# Minibinder replacements against a bacterial DUF2007 domain

## The starting design and its position on the target

The starting design is an 84-residue minibinder against a bacterial DUF2007 domain-containing protein.

Target sequence: MLKAVTLAEIEKIFTVIERHGLSREAVVIPLRPAAPGTVNMLANGKLEIVVDSQVPIDDWLATLDANITALMAEDGKR

Starting binder sequence: SIIIRIEREPDIGLYVRGRDEDTGREIPSFSTRVEGLTPDETARMIVELIREFMESQSPSKLRKVDRELRRFLRNRENEVRIVL

Predicted starting complex, target first:
Amino acid sequence: MLKAVTLAEIEKIFTVIERHGLSREAVVIPLRPAAPGTVNMLANGKLEIVVDSQVPIDDWLATLDANITALMAEDGKR
Amino acid sequence: SIIIRIEREPDIGLYVRGRDEDTGREIPSFSTRVEGLTPDETARMIVELIREFMESQSPSKLRKVDRELRRFLRNRENEVRIVL
Repeated sequence: MLKAVTLAEIEKIFTVIERHGLSREAVVIPLRPAAPGTVNMLANGKLEIVVDSQVPIDDWLATLDANITALMAEDGKR
Repeated sequence: SIIIRIEREPDIGLYVRGRDEDTGREIPSFSTRVEGLTPDETARMIVELIREFMESQSPSKLRKVDRELRRFLRNRENEVRIVL
């Protein structure tokens, strides 16, 4: 059976992105996690968040938060 | 009733949202990419999210979701609205 991102994980991700002032419509969360997880800015301006398949979500949220902070700092204000 | 809406987003994938009108509980609206997945694989993953949301043990409602999702994905429709 394919492992998919859960609603609980999505809710936790949204808590993190909201701290950065991003709306839920500004992100894309693929259903399939990857190793390693990534955070990238897409050409259309949306943030792609690929959940890490090997790190528990609660531990990975800090990495997500730091990656978003770094992306926002490089791109200026949002 | 529970209302589930899925819309196709060009160059990205699908936008998924849902709401239980009786309790006000919502599936967090989110966009996802389905690249590299068959319609059947995509449907199974979304059905699991809906099962988690409903906390339901109603096989008939889950079969309805599965059936309507497969139709939507196989026919490449732009949107689907499922009422449970």

The binder's third strand runs along a target strand, with the backbone of binder S31 hydrogen bonded to that of target I29. Nearby, binder P28 and F30 rest on a target helix around F14, and binder R33 forms a salt bridge with target E48. The binder's first helix lays E41, M45, L49, E52 and F53 across target L2, A4, T6, L7, L31 and R32.

All structures here are computed, and the effect of each replacement is inferred from those predictions, with nothing measured. Each candidate is built on the current lead, the best design so far, and compared with it.

## The binder helix and the paired strand

The predicted outcome of E to D at position 41 is no real change in binding. Both side chains touch target L2 from the binder helix, so an acid shorter by one carbon appears to serve equally well. The starting design remains the lead.

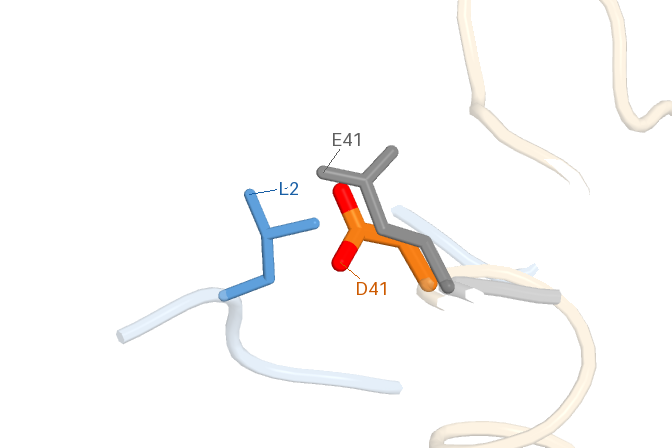
E to D at position 41 beside target L2, with the old side chain in gray, the new one in orange and target residues in blue. Dashes in these pictures mark polar contacts in a single prediction; the text follows the consensus of the predictions, so the two can differ.

The short version for L to H at position 49: likely worse binding. Leucine packs from the helix against target T6 and L7, whereas the histidine candidate cannot be placed reliably on the target. A polar ring is plausibly a poor substitute for an aliphatic side chain here, and leucine stays.

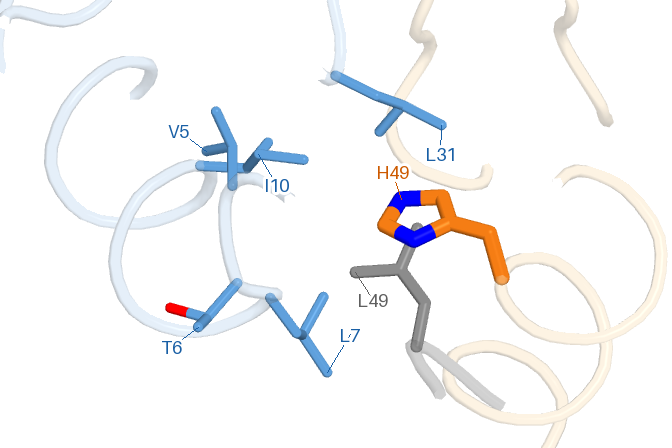
L to H at position 49, with target V5, T6, L7, I10 and L31.

Predicted affinity after S to G at position 31 and E to T at position 52 is reduced. Binder S31 pairs with target I29 and touches V28, while binder E52 hydrogen bonds to the backbone of target L7 and A8. The new complex is too uncertain to interpret. Glycine may loosen the strand and threonine may lack reach, but the two effects cannot be separated. Neither is kept.

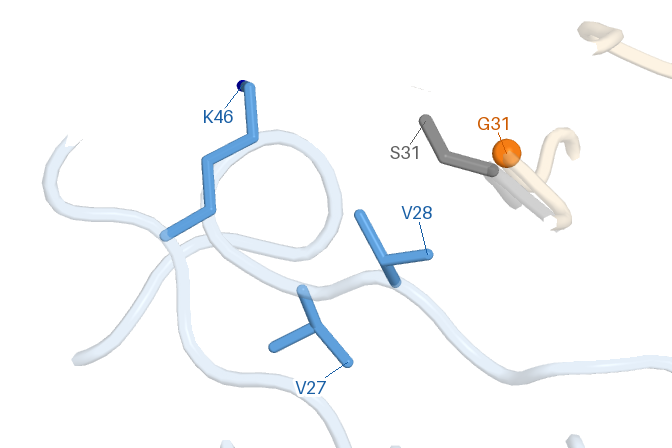
S to G at position 31, with target V27, V28 and K46.

The computed effect of F to V at position 30 with S to R at position 31 is neutral. Valine keeps phenylalanine's contact with target I10 but loses F14 and L31. Arginine preserves the strand pairing and adds a salt bridge and hydrogen bond to target E25, though it also lies against the like-charged target K46. Gains and losses may cancel, and the lead stands.

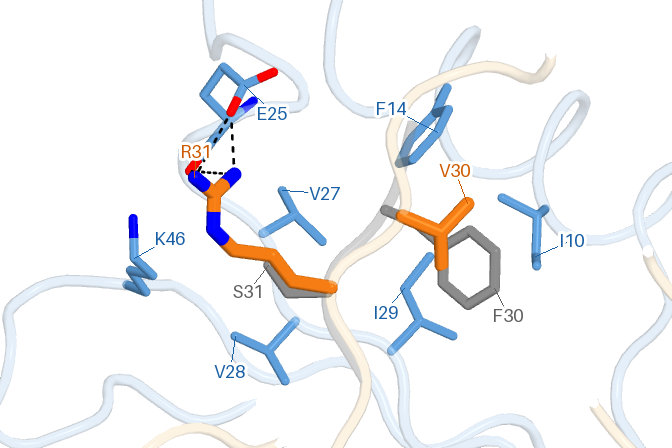
F to V at position 30 and S to R at position 31, with target I10, F14, E25, V28, I29 and K46.

The candidate with L to Y at position 49 is predicted to bind less tightly than the current lead. No dependable arrangement emerges to replace leucine's packing on target T6 and L7. As with histidine, a rigid ring bearing a polar group may fit this spot badly, and the replacement is dropped.

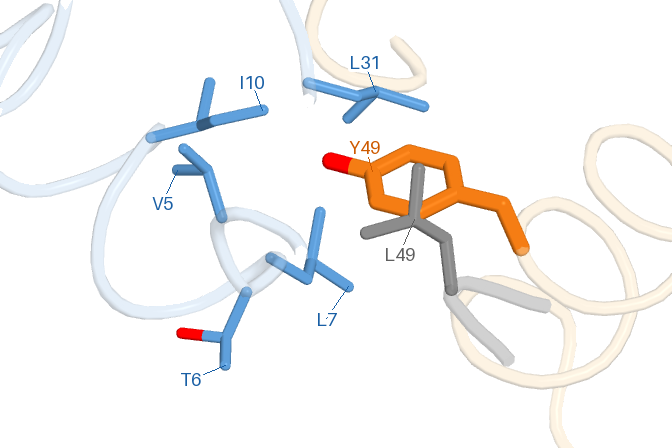
L to Y at position 49, with target V5, T6, L7, I10 and L31.

With S to Y at position 31 and E to Q at position 41, modelled binding appears enhanced. Tyrosine retains the pairing with target I29 and the contact with V28, spreads onto target E25 and K46, and hydrogen bonds to E25. Binder R33 also picks up target P30, while glutamine has no consistent contact where glutamate touched target L2. A neutral ring plausibly suits a surface flanked by opposite charges, although neither replacement is tested alone. This candidate becomes the current lead.

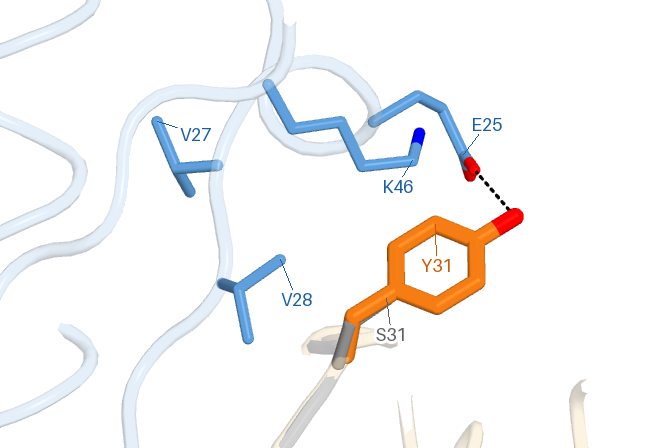
S to Y at position 31, with target E25, V27, V28 and K46.

## Around target L31, R32 and K46

The predicted outcome of M to E at position 45 is a loss of binding. In the lead, this helix methionine covers target A4, L31 and R32. Glutamate keeps L31 and forms a salt bridge with R32, but gives up A4. The ion pair apparently does not repay the cost of putting a charge on a largely nonpolar patch, so methionine stays.

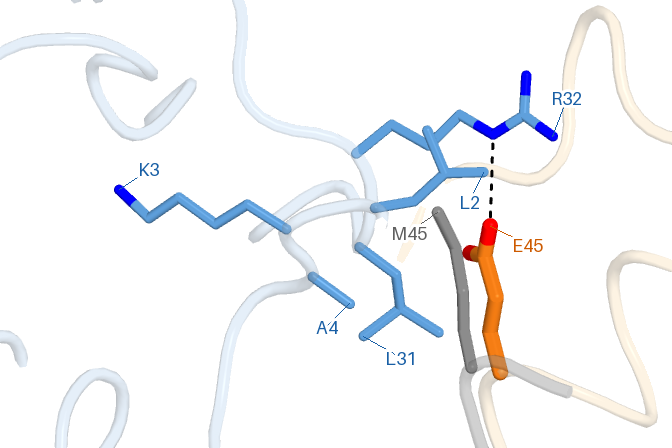
M to E at position 45, with target L2, K3, A4, L31 and R32.

For S to G at position 29 with M to V at position 45, the short version is likely no change in binding. Loop position 29 only grazes target F14 and R24 with either residue. Valine holds target A4 and L31 and exchanges R32 for L2, while binder P28 loses target E11 and binder L49 loses target T6. A smaller nonpolar residue seems tolerable at 45, at least in this pair, which is not carried forward.

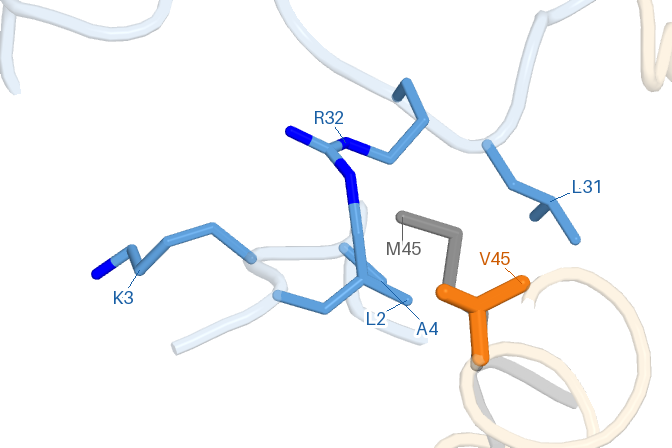
M to V at position 45, with target L2, K3, A4, L31 and R32.

Expected affinity after I to V at position 12 is essentially unchanged. Both residues pack on target K46 from the binder's second strand, suggesting that the extra carbon matters little. Binder D11 gains a hydrogen bond involving the backbone with target N44, and binder L37 loses target R32. The lead keeps isoleucine.

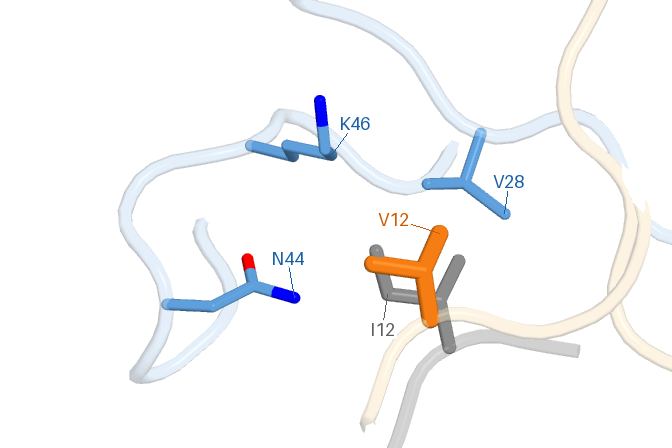
I to V at position 12, with target V28, N44 and K46.

## The target helices and the rim of the interface

The predicted effect of Y to K at position 31 with F to K at position 53 is strongly detrimental to binding. Binder K31 keeps the strand pairing and forms a salt bridge with target E25, but trades tyrosine's packing on target K46 for a nearby like charge. Binder K53 still touches target L7, now bringing a charge where an aromatic ring lay. Binder L49 and E52 lose target T6, and binder L37 loses target R32. Arginine at 31 is tolerated in an earlier pair, so repulsion from K46 is a doubtful sole cause. Both replacements are discarded.

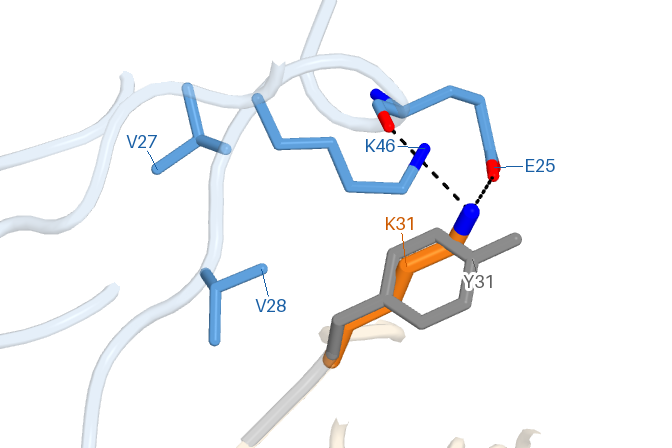
Y to K at position 31, with target E25, V27, V28 and K46.

The candidate with P to W at position 28 is predicted to bind far less tightly than the current lead. Proline sits in a binder loop against target E11 and F14, and with tryptophan the binder has no well-defined placement. The large ring may crowd the target helix, or the loop may need proline's rigidity. Proline stays.

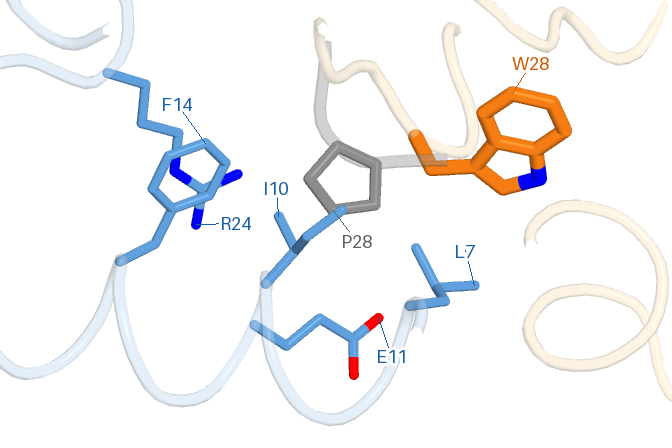
P to W at position 28, with the variant laid onto the earlier design's pose beside target L7, I10, E11, F14 and R24.

In the presence of T to R at position 42, computed binding appears diminished. Neither residue makes lasting contact with the target from this helix position, so direct contacts do not explain the result. Elsewhere, binder F30 loses target L31 and binder L49 loses target T6, while binder L37 gains target L2, hinting at a shift in seating. Threonine is retained.

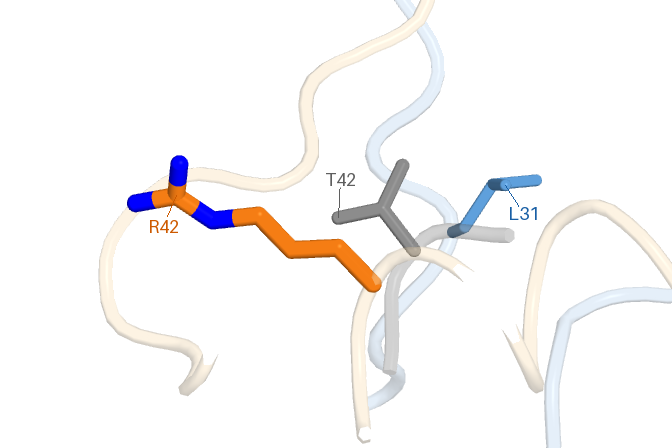
T to R at position 42, with target L31.

The expected outcome of E to N at position 52 is a loss of binding. Glutamate packs on target T6 and L7 and hydrogen bonds to the backbone of L7 and A8, at the start of a target helix where exposed amide groups can welcome a negative charge. The shorter, neutral asparagine holds none of these contacts, and binder F30 also loses target L31. Reach and charge may both matter, and glutamate stays.

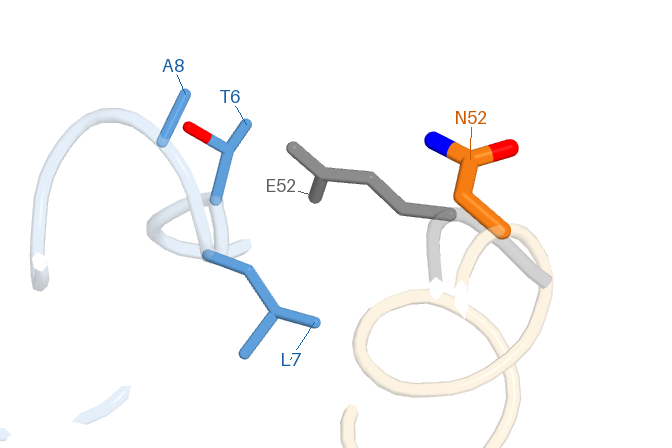
E to N at position 52, with target T6, L7 and A8.

## The binder loops and the strand between them

The short version for I to M at position 27 is likely better binding. Isoleucine in this loop only brushes target L7, whereas methionine packs against it, probably because its longer, flexible nonpolar chain spans the gap. Neighboring binder P28 gains target I10, although binder L37 loses target R32. This candidate becomes the current lead.

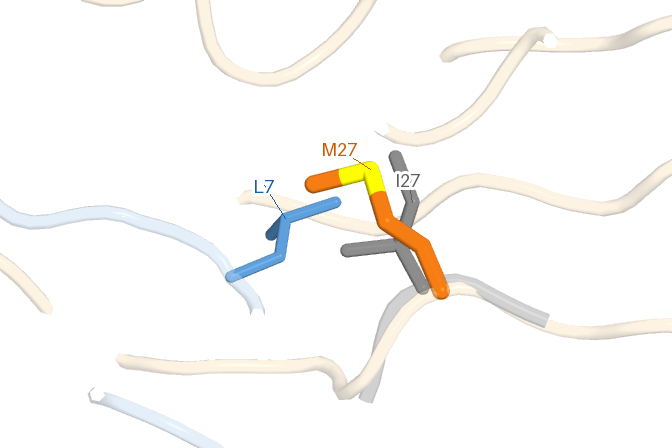
I to M at position 27, with target L7.

Predicted affinity after T to A at position 32 is improved. Alanine keeps threonine's packing on target L31 but gives up its hydrogen bonds to the backbone of target I29 and L31. In exchange, binder R33 gains a backbone hydrogen bond with target I29 and packing on E48, and binder L37 reaches target L31. The smaller side chain may let the strands settle together and pair more directly. Alanine is carried into the new lead.

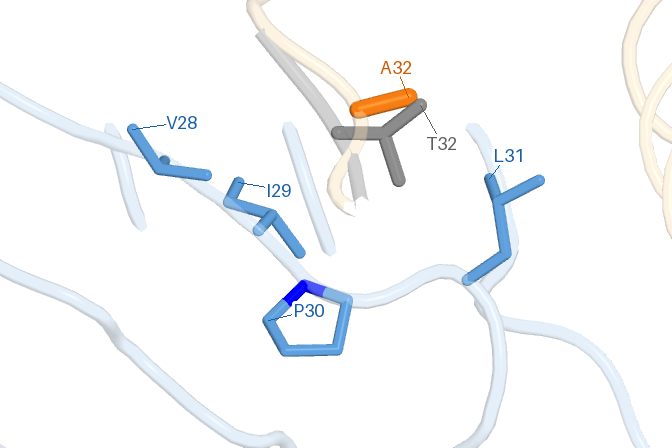
T to A at position 32, with target V28, I29, P30 and L31.

The modelled effect of M to E at position 27 on binding is strongly detrimental. Methionine's contact with target L7 disappears, and glutamate finds no stable partner. Binder P28, F30 and R33 also lose target I10, L31 and V28, respectively. Since the two side chains are similar in length, nonpolar character seems to be what counts here. Methionine stays.

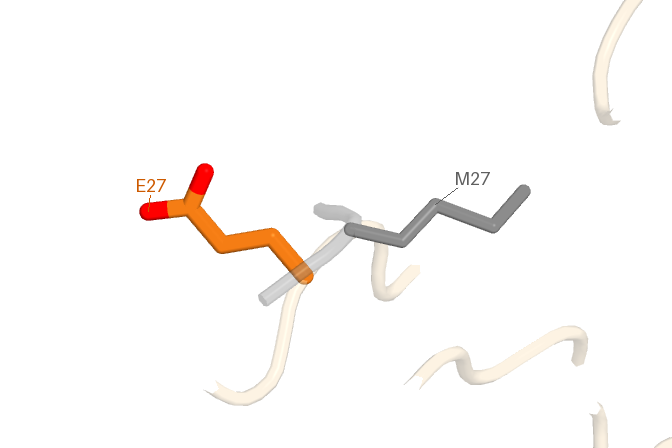
M to E at position 27, with the old binder laid onto the new pose and no target residue close enough to be drawn.

## The binder helix beside target L7 and L31

The candidate with V to K at position 34 and L to G at position 49 is predicted to bind much less tightly than the current lead. Binder V34 packs from a loop on target L31, and binder L49 covers target T6 and L7. The new complex is too uncertain to show contacts. Lysine brings charge to a nonpolar spot, while glycine removes a side chain and can destabilize a helix, so either could be responsible. Neither is kept.

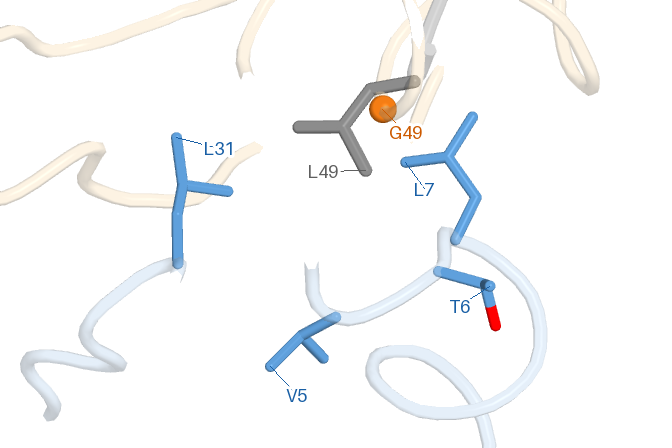
L to G at position 49, with target V5, T6, L7 and L31.

With L to W at position 49, predicted binding appears greatly diminished. Tryptophan keeps target L7, reaches L31 and hydrogen bonds to the backbone of V5, but loses T6. Meanwhile, binder F30 and I46 lose target L31, and binder R33 loses its packing on target E48. The bulky ring seems to make its own contacts at its neighbors' expense, and leucine stays.

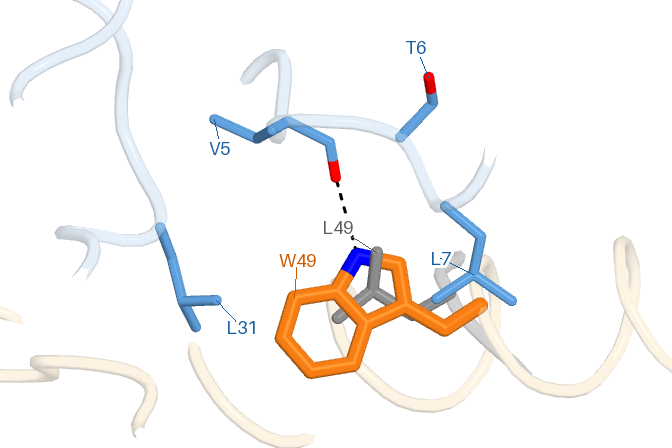
L to W at position 49, with target V5, T6, L7 and L31.

The computed outcome of M to R at position 45 is a large loss of binding. Methionine covers target L2, A4, L31 and R32 in the current lead, and the arginine candidate has no trustworthy docked position. As with glutamate, charge probably suits this patch poorly, and repulsion from target R32 may add to the penalty. The replacement is dropped.

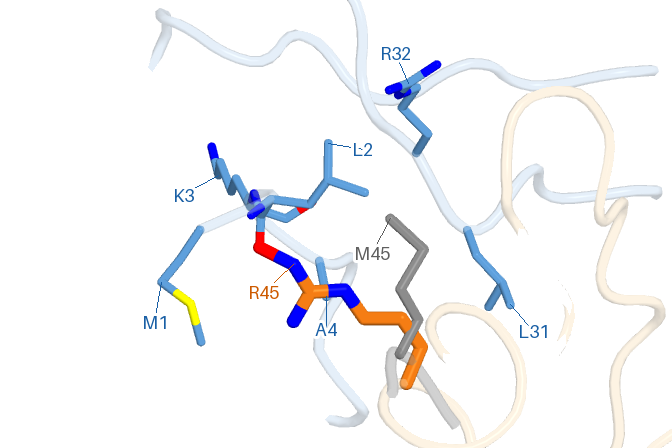
M to R at position 45, with target M1, L2, K3, A4, L31 and R32.

## What this target wants from a binder

The best design overall carries I to M at position 27, S to Y at position 31, T to A at position 32 and E to Q at position 41. It is predicted to bind far better than the starting design, with a confidently modelled interface.

Final binder sequence: SIIIRIEREPDIGLYVRGRDEDTGREMPSFYARVEGLTPDQTARMIVELIREFMESQSPSKLRKVDRELRRFLRNRENEVRIVL

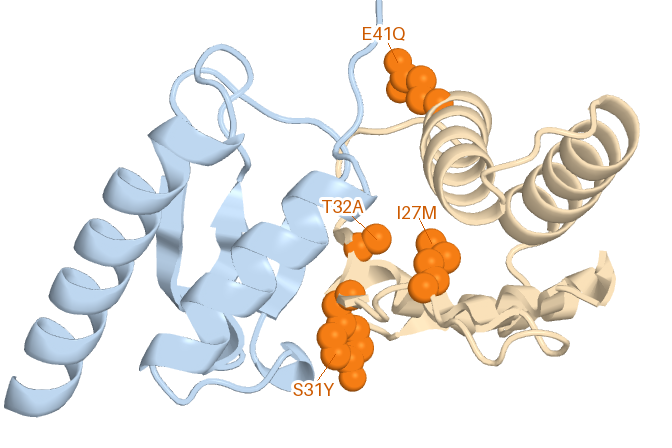
The whole final complex, with the target in pale blue, the binder in pale orange and side chains that differ from the start as orange spheres.

The predictions favor a binder strand paired with target I29 and L31. Alanine is preferred to threonine at position 32, beside binder R33, which supplies backbone hydrogen bonds and a salt bridge to target E48. Tyrosine at 31 covers target E25 and V28, though its support comes only from paired replacements.

Around that strand, the predictions favor nonpolar side chains of fitting size: methionine at 27 and leucine at 49 against target L7, proline at 28 against the helix bearing target F14, and methionine, or possibly valine, at 45 over target A4 and L31. Glutamate at 52 anchors the backbone of target L7 and A8. Positions 12 and 41 tolerate the conservative replacements tried.

The predictions argue against glutamate at 27, either charge at 45, aromatic rings at 49, tryptophan at 28, arginine at 42 and asparagine at 52. On this surface, a new salt bridge or hydrogen bond is not expected to help when it costs the surrounding nonpolar packing.